# Tuning an antibody against a lipoyl-binding domain

A phenylalanine, flanked in sequence by a glutamate and a glycine, offers an oily foothold on an acidic surface. It belongs to our target, the lipoyl-binding domain of the probable glycine cleavage system H protein from Natronomonas pharaonis. Every structure and binding outcome here is computed rather than measured.

Target: VVRVGITDFAQDELGDIVFVELPSVGDRIEHEAEFGVIESIKAVSDLYAPVSGEVVAVNDDLEDAPELVNDDPFGDGWLLEVE

Starting antibody Fv: VH: EVQLVQSGAEVKKPGASVKVSCKASGYTFTSRNMHWVRQAPGQGLEWIGYILPRIGIGTYRRKFQGRVTMTADTSTSTVYMELSSLRSEDTAVYYCARREKRPGRRVGFAYWGQGTLVTVSS VL: DVQVTQSPSSLSASVGDRVTITCRSSQSNGISGFGNRFSWYLHKPGKAPQLLIYEASRRASGVPDRFSGSGSGTDFTLTISSLQPEDFATYYCQQQLRRFFTFGQGTKVEIK

Predicted structure:
């Protein structure tokens, strides 16, 4: 099981995050393919999968509290987990 | 128990503004977006937008951009939707609505306020 | 803007009938590649809408087995396997595409 997050560099470039779209549990993501979207006040960025696998967990807080990706990128700002 | 209780009916003239409230209880107010949906007489449901209560930022359907403002008061767990420059076409029942939290799932609007009738007439 | 078109606009049916309602969206859920962010609602005059189906095919809490949803991409279907007296209402589909939501125009199901 691999936990996927966003780097501090990528987070800083996006500014204040206002929307995060992620797959659901059971969806499959593929290495280097788009798996989600982050939107800030300034920009929209596609998220590309660092590994292939089935999504086994998703951070359910992010669709309603997307700012957690900025506020706590290595803790409560995690994105999803893959097998 | 999640409850969404809205303010009472309003009668307005064209050109005025209306501010409808939605008081939330039974959950952590800042943990979920609050959406607004309306239905004009004889018409279907129409999504207006949502607000992120923790940071006070709204996302609005393009049609309403510039006329709608959503705000949140975390101290009273209340969301407000203000619609300005009212026209007769804005006559509708306005609902606040919230998604259900379900682990790993993206649930639709499971919780709705009772609706607020806004009538715009000369 | 995304367009979501329901068919039919209305239908007449009897208790016990199988009813099928379809929605077509002008856009799939985009490059993200997930998920059927499609929901179905029941709405009666004077009452708030009631969520029936989410993620295209999952029943919301308390929704009877007679309601089922299917579809992917741009084409989605709600089926009521055996219509009951309480099911005469207007039905709406809804797509979420990124942060924006769009309802279909509705299908009124009336007693024959």
């Amino acid at each position: 099981v691999v936990r996927v997050g966003i780097t501090d560099f990528a987070q800083d470039e996006l500014g204040d995050i206002v929307f995060v779209e992620l797959p659901s549990v059971g969806d499959r993501i593929e290495h280097e393919a788009e798996f989600g979207v982050i939107e800030s006040i300034k920009a929209v960025s596609d998220l590309y999968a660092p590994v292939s696998g089935e999504v086994v967990a998703v951070n359910d807080d992010l669709e309603d509290a997307p700012e957690l990706v900025n506020d706590d990128p290595f803790g409560d700002g995690w994105l999803l987990e893959v097998e | 128990e999640v409850q969404l209780v809205q303010s009472g009916a309003e009668v307005k003239k064209p050109g005025a503004s209306v501010k409808v409230s939605c008081k939330a209880s039974g959950y952590t107010f800042t943990s979920r977006n609050m959406h607004w949906v309306r239905q004009a007489p004889g018409q279907g449901l129409e999504w207006i937008g949502y607000i992120l209560p923790r940071i006070g930022i709204g996302t609005y359907r393009r049609k309403f951009q510039g006329r709608v403002t959503m705000t949140a008061d975390t101290s009273t767990s209340t969301v407000y939707m203000e619609l300005s420059s009212l026209r007769s076409e804005d006559t509708a029942v306005y609902y606040c609505a919230r998604r259900e939290k379900r682990p790993g799932r993206r649930v639709g609007f499971a919780y709705w306020g009772q609706g607020t009738l806004v009538t715009v007439s000369s | 803007d995304v367009q979501v078109t329901q068919s039919p606009s209305s239908l007449s049916a009897s208790v016990g009938d199988r009813v099928t309602i379809t929605c077509r969206s002008s856009q799939s859920n985009g490059i993200s590649g997930f998920g059927n962010r499609f929901s179905w609602y029941l709405h009666k005059p004077g009452k708030a809408p009631q969520l029936l189906i989410y993620e295209a095919s999952r029943r919301a809490s308390g929704v009877p087995d007679r309601f089922s949803g299917s579809g992917s991409g741009t084409d989605f279907t709600l089926t009521i396997s055996s219509l009951q007296p309480e099911d005469f209402a207007t039905y709406y589909c809804q797509q979420q595409l990124r942060r924006f939501f769009t309802f279909g125009q509705g299908t009124k199901v009336e007693i024959k």

Numbering runs sequentially along each chain. Antibody residues are marked VH or VL, and unmarked residues are the target's. Each variant is built from, and compared with, the best so far: the working design.

## VH Tyr50→Asp and VH Arg105→Met

Is this pair likely to harm binding?

Prediction: Yes, severely.

VH Tyr50 originally grazes Val18 and Phe19, while VH Arg105 hydrogen-bonds to the Val25 backbone. The variant yields no reliable pose. Adding an acid and removing a base plausibly suits this acidic target poorly.

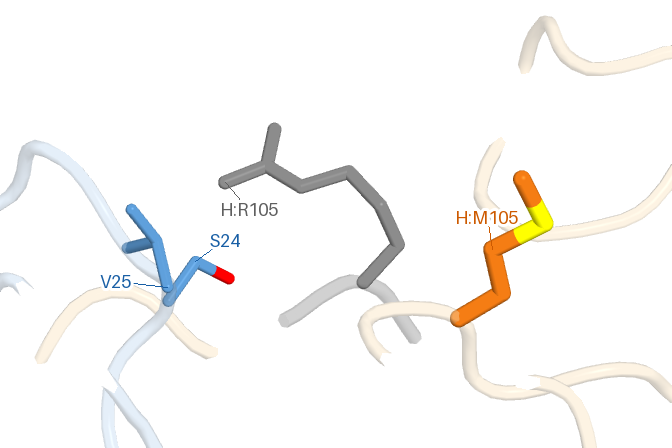
VH Arg105→Met near Ser24 and Val25, with the old side chain gray, the new one orange and target residues blue. These views use one predicted model apiece and draw its polar contacts as dashes; the text counts only contacts that most of the models share.

## VH Gly104→Lys and VL Ile31→Glu

How would these substitutions change the interaction?

Prediction: They likely wouldn't change its strength.

VH Lys104 keeps glycine's backbone hydrogen bond to Asp60 but loses the one to Val25, and VL Glu31 gives up packing on Glu34. New contacts from VH Ile57 to Asp16 and Ile41 may compensate. Neither substitution is kept.

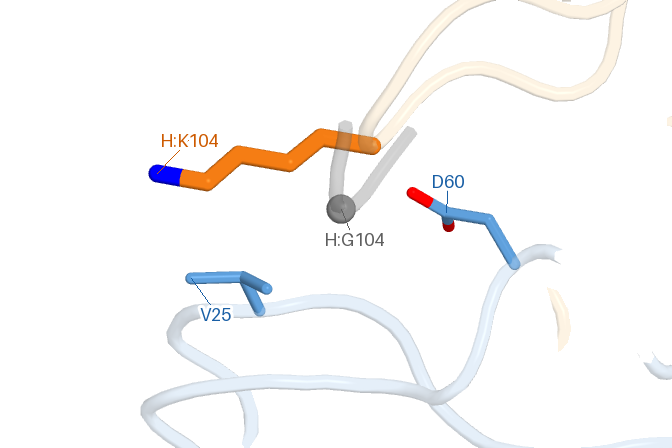
VH Gly104→Lys beside Val25 and Asp60.

## VH Arg102→Tyr and VH Arg106→Lys

In short, what effect is expected?

Prediction: Enhanced binding, so both enter the working design.

VH position 102 only brushes Asp60 either way. VH Lys106 loses arginine's salt bridge to Asp60, while VH Lys101 switches its bridge from Asp61 to Asp64. These contacts don't explain the gain.

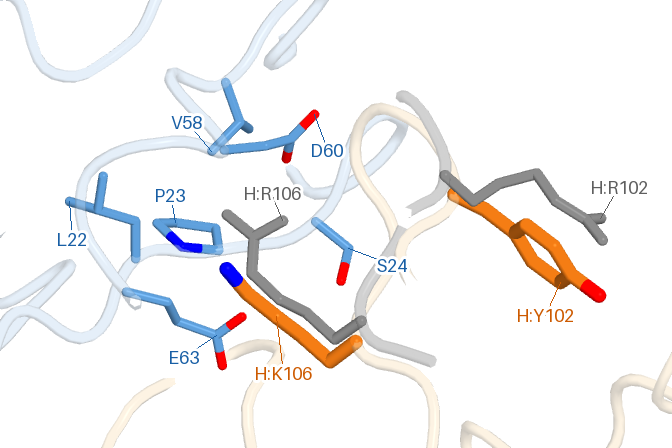
VH Arg106→Lys and VH Arg102→Tyr with Leu22, Pro23, Ser24, Val58, Asp60 and Glu63.

## VL Ile31→Val

Could this substitution boost binding?

Prediction: No, binding likely stays level.

One carbon shorter, valine loses isoleucine's packing on Glu34, Phe35 and Gly36. New salt bridges, VH Lys101 to Asp61 and VH Lys106 to Glu63, may offset that. Isoleucine stays.

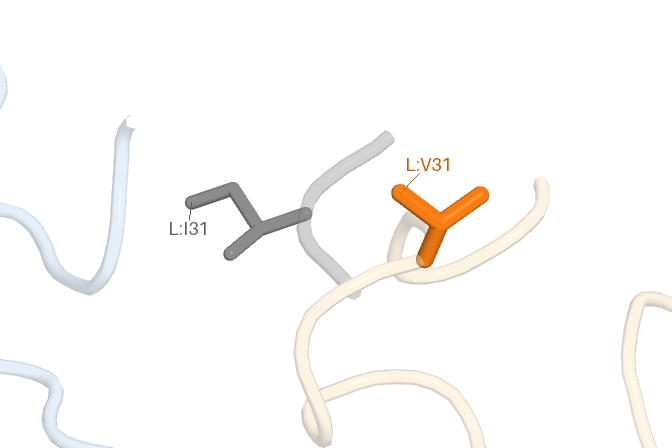
VL Ile31→Val, with the old antibody laid onto the new pose.

## VH Ile55→Thr and VL Gly33→Ala

Does this variant at least match the working design?

Prediction: Yes, it surpasses it, and both substitutions carry forward.

VH Thr55 rests against Glu67, which isoleucine only skims, and a small polar group may suit that acid better. VL position 33 stays at the fringe of Asp27. Neither substitution can be credited alone.

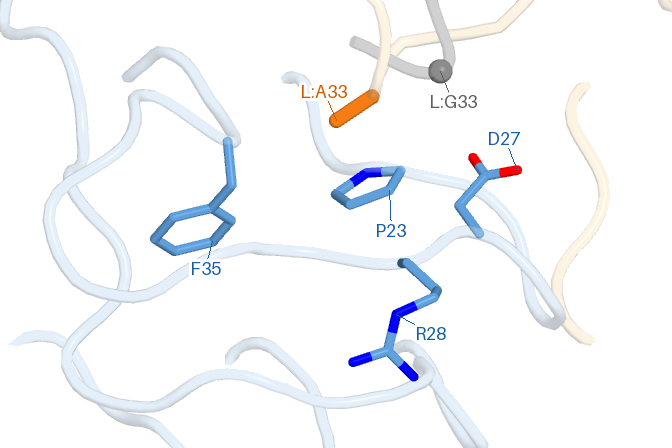
VL Gly33→Ala near Pro23, Asp27, Arg28 and Phe35.

## VL Phe34→Leu and VL Arg37→Ser

Are these substitutions likely to hurt binding?

Prediction: No, they likely help, and both are kept.

VL Phe34 contacts Glu21 and Gly36, whereas leucine also nestles against Leu22, Pro23 and Phe35, suggesting a better fit. VL Ser37 surrenders arginine's salt bridge to Glu21 and hydrogen bond to the Leu22 backbone, but VL Arg98 and VH Lys106, respectively, take over those jobs.

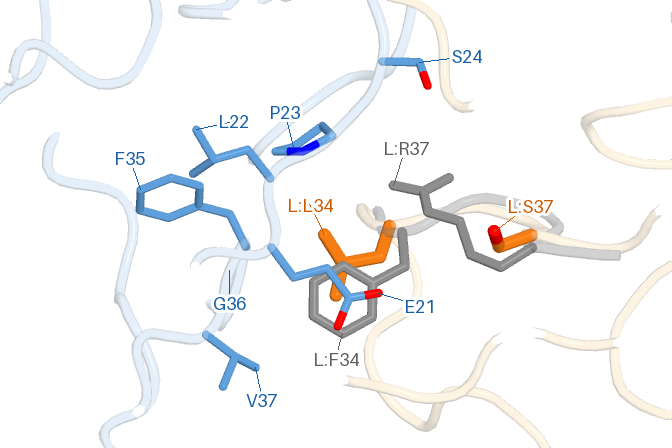
VL Phe34→Leu and VL Arg37→Ser against Glu21 to Ser24 and Phe35 to Val37.

## VL Leu34→Ile and VL Arg99→Gly

What would this pair do to the interaction?

Prediction: It would weaken it greatly.

VL Ile34, branching closer to its backbone, keeps Glu21 and Phe35 but loses Leu22, Pro23 and Gly36. VL Gly99 forfeits arginine's salt bridge to Glu39 and most contact with Phe19. Either loss could matter, and the pair is dropped.

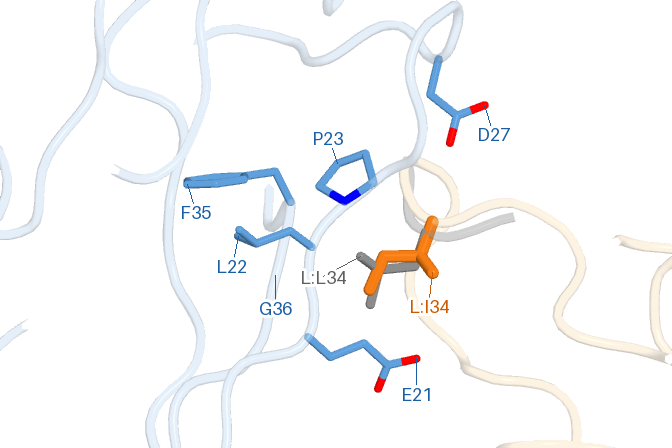
VL Leu34→Ile among Glu21, Leu22, Pro23, Phe35 and Gly36.

## VH Gly104→His

What is the expected effect on binding?

Prediction: Sharply diminished binding, so glycine stays.

Histidine adds packing on Val25, Val58 and Asp60 and another hydrogen bond to Asp60, but loses glycine's backbone bond to Val25. Farther away, VL Asn29 releases Glu21 and VL Arg98 leaves Phe19. Accommodating the ring may unsettle the wider interface.

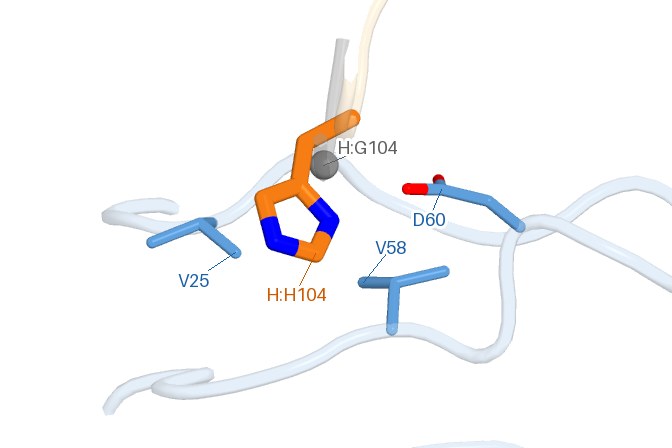
VH Gly104→His beside Val25, Val58 and Asp60.

## VH Arg54→His and VH Pro103→Tyr

Could this pair tighten binding?

Prediction: No, it likely reduces binding substantially.

VH His54 still touches Ala65 but replaces the Glu67 salt bridge with packing and a hydrogen bond. VH position 103 trades a glancing contact with Asp60 for one with Val25. The lost charge pair is a plausible cause, and neither substitution is kept.

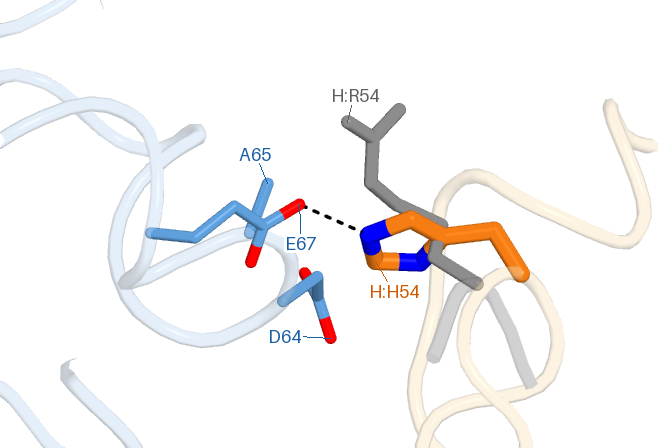
VH Arg54→His near Asp64, Ala65 and Glu67.

## VH Arg99→Lys and VH Tyr102→Gln

Is this variant as good as the working design?

Prediction: Yes, it roughly matches it, without replacing it.

VH Lys99 loses arginine's packing on Glu63 but preserves the salt bridge, suggesting that charge is what counts here. VH Gln102, like tyrosine, hardly reaches Asp60.

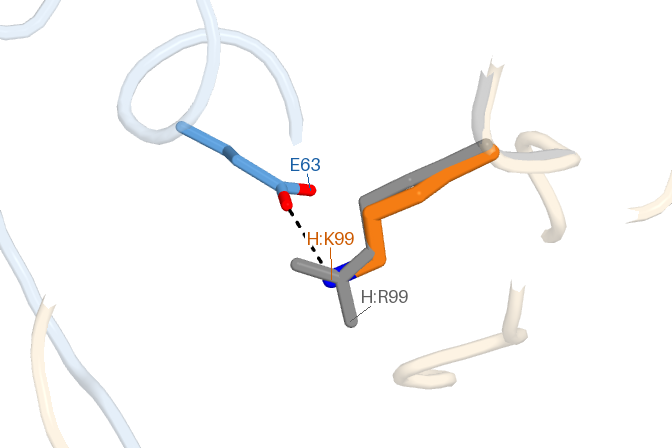
VH Arg99→Lys facing Glu63.

## VL Arg98→Trp and VL Arg99→Ile

Is binding likely to suffer?

Prediction: Yes, badly, so both arginines stay.

VL Trp98 holds Val37 but loses Phe19 and the Glu21 salt bridge. VL Ile99 still lies against Phe19 and Glu39 but cannot pair with the acid. Arginine probably suits this patch because its long stem packs while its tip supplies charge.

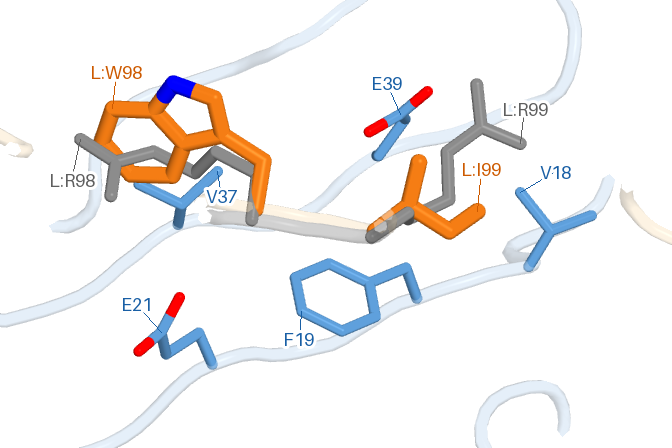
VL Arg98→Trp and VL Arg99→Ile with Val18, Phe19, Glu21, Val37 and Glu39.

## VL Arg99→Phe

How would this substitution alter the interaction?

Prediction: It would weaken it markedly.

Phenylalanine touches Glu39 but loses the salt bridge and the Phe19 contact, and neighbouring VL Arg98 loses its bridge to Glu21. Made alone, this substitution gives the clearest evidence for keeping VL Arg99.

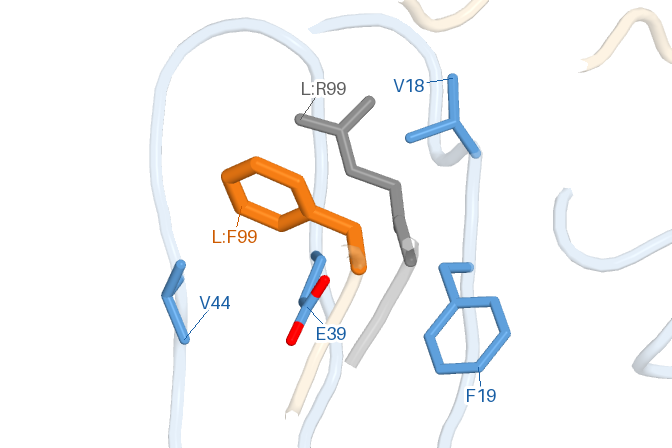
VL Arg99→Phe near Val18, Phe19, Glu39 and Val44.

## VH Arg54→Asn and VH Pro103→Lys

Briefly, what should we expect?

Prediction: Greatly diminished binding, so neither is adopted.

VH Asn54 offers Glu67 only a hydrogen bond and leaves Ala65. VH Lys103 makes backbone bonds to Val25 and Asp60 that proline lacks, while VH Lys101 loses its hydrogen bond to Asp60. Again the missing Glu67 salt bridge is a suspect, though rearrangement of the third VH loop could contribute.

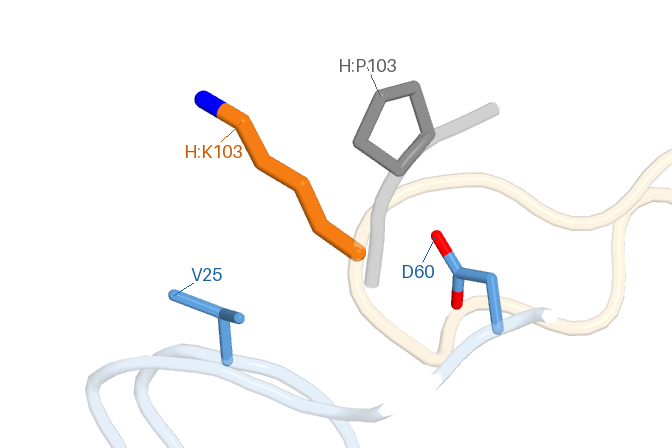
VH Pro103→Lys beside Val25 and Asp60.

## VH Gly104→Glu

Could glutamate here boost binding?

Prediction: No, it likely causes a steep drop, and glycine remains.

Glutamate gains a hydrogen bond to the Val58 backbone, but loses the one to Val25 and puts negative charge beside Asp60. The earlier lysine variant also loses the Val25 bond yet is predicted to hold level, so repulsion is a likelier explanation than that loss or size alone.

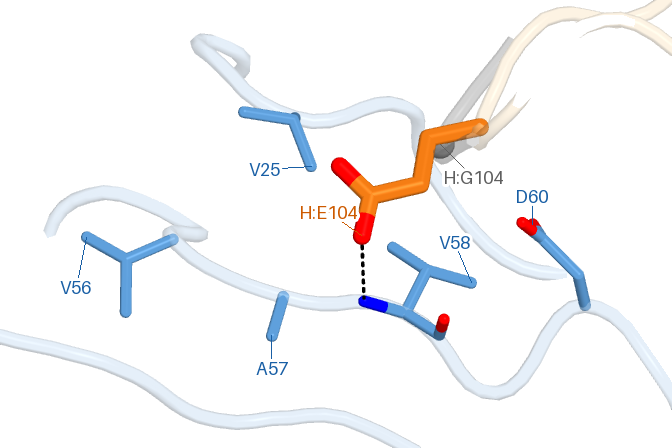
VH Gly104→Glu near Val25, Val58 and Asp60.

## VH Thr55→Ile and VH Arg105→Phe

Does this variant clear the bar set by the working design?

Prediction: No, it falls short and is set aside.

VH Ile55 presses on Glu67, which threonine by now only grazes. VH Phe105 loses arginine's hydrogen bond to the Val25 backbone, and VH Lys101 loses its bridge to Asp64. These polar losses may outweigh the added packing.

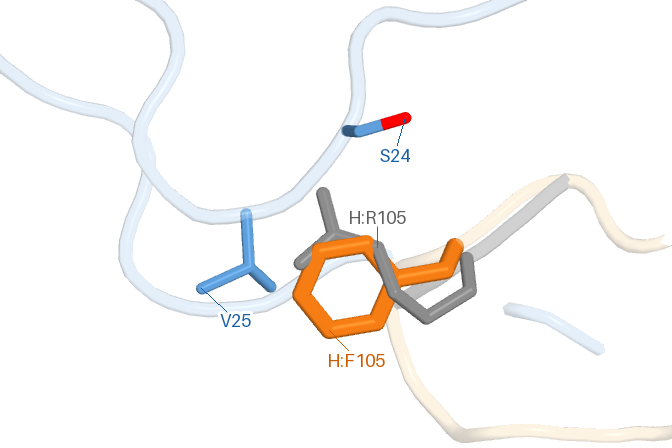
VH Arg105→Phe beside Ser24 and Val25.

## VH Pro53→Val

Is this substitution likely to harm binding?

Prediction: No, it is likely beneficial, and it is kept.

Neither residue makes lasting contact with the target. However, VH Leu52 gains packing on Val18 and VH Asn33 gains a hydrogen bond to Asp64. Removing proline's rigid ring may let nearby residues settle better.

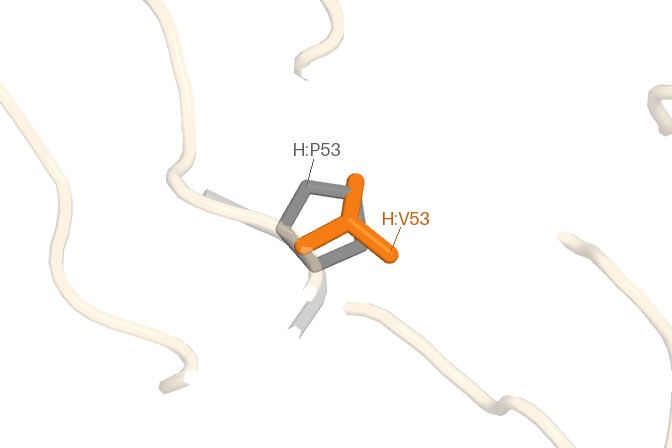
VH Pro53→Val in close-up.

## The resulting design

The best design overall is predicted to bind far better than the start. It carries Pro53→Val, Ile55→Thr, Arg102→Tyr and Arg106→Lys in VH, and Gly33→Ala, Phe34→Leu and Arg37→Ser in VL.

Final Fv: VH: EVQLVQSGAEVKKPGASVKVSCKASGYTFTSRNMHWVRQAPGQGLEWIGYILVRTGIGTYRRKFQGRVTMTADTSTSTVYMELSSLRSEDTAVYYCARREKYPGRKVGFAYWGQGTLVTVSS VL: DVQVTQSPSSLSASVGDRVTITCRSSQSNGISALGNSFSWYLHKPGKAPQLLIYEASRRASGVPDRFSGSGSGTDFTLTISSLQPEDFATYYCQQQLRRFFTFGQGTKVEIK

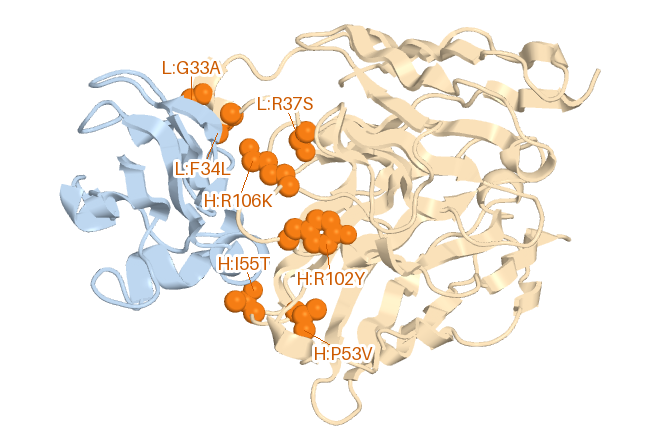
The final complex, with the target pale blue, the antibody pale orange and side chains that differ from the start as orange spheres.

## What this target wants

The predictions favor positive side chains facing the target's acids. VL Arg99 at Glu39 has the most direct support, joined by VL Arg98 at Glu21, VH Arg54 at Glu67, VH Lys101 at Asp64, and arginine or lysine at VH position 99 for Glu63.

For packing, they favor leucine at VL position 34, against Pro23 and Phe35, and valine at VH position 53, beside the hydrophobic VH Leu52 and VH Ile57 that cover Val18. VH Gly104 and VH Arg105 hydrogen-bond to the Val25 backbone, while VH Asn33 holds Glu63 and Asp64.

They disfavor histidine or glutamate at VH position 104, and variants that put neutral residues in place of VH Arg54, VH Arg105, VL Arg98 or VL Arg99, although only the last is tested alone. Not every arginine is needed: VL Arg37 appears dispensable when other residues take up its partners.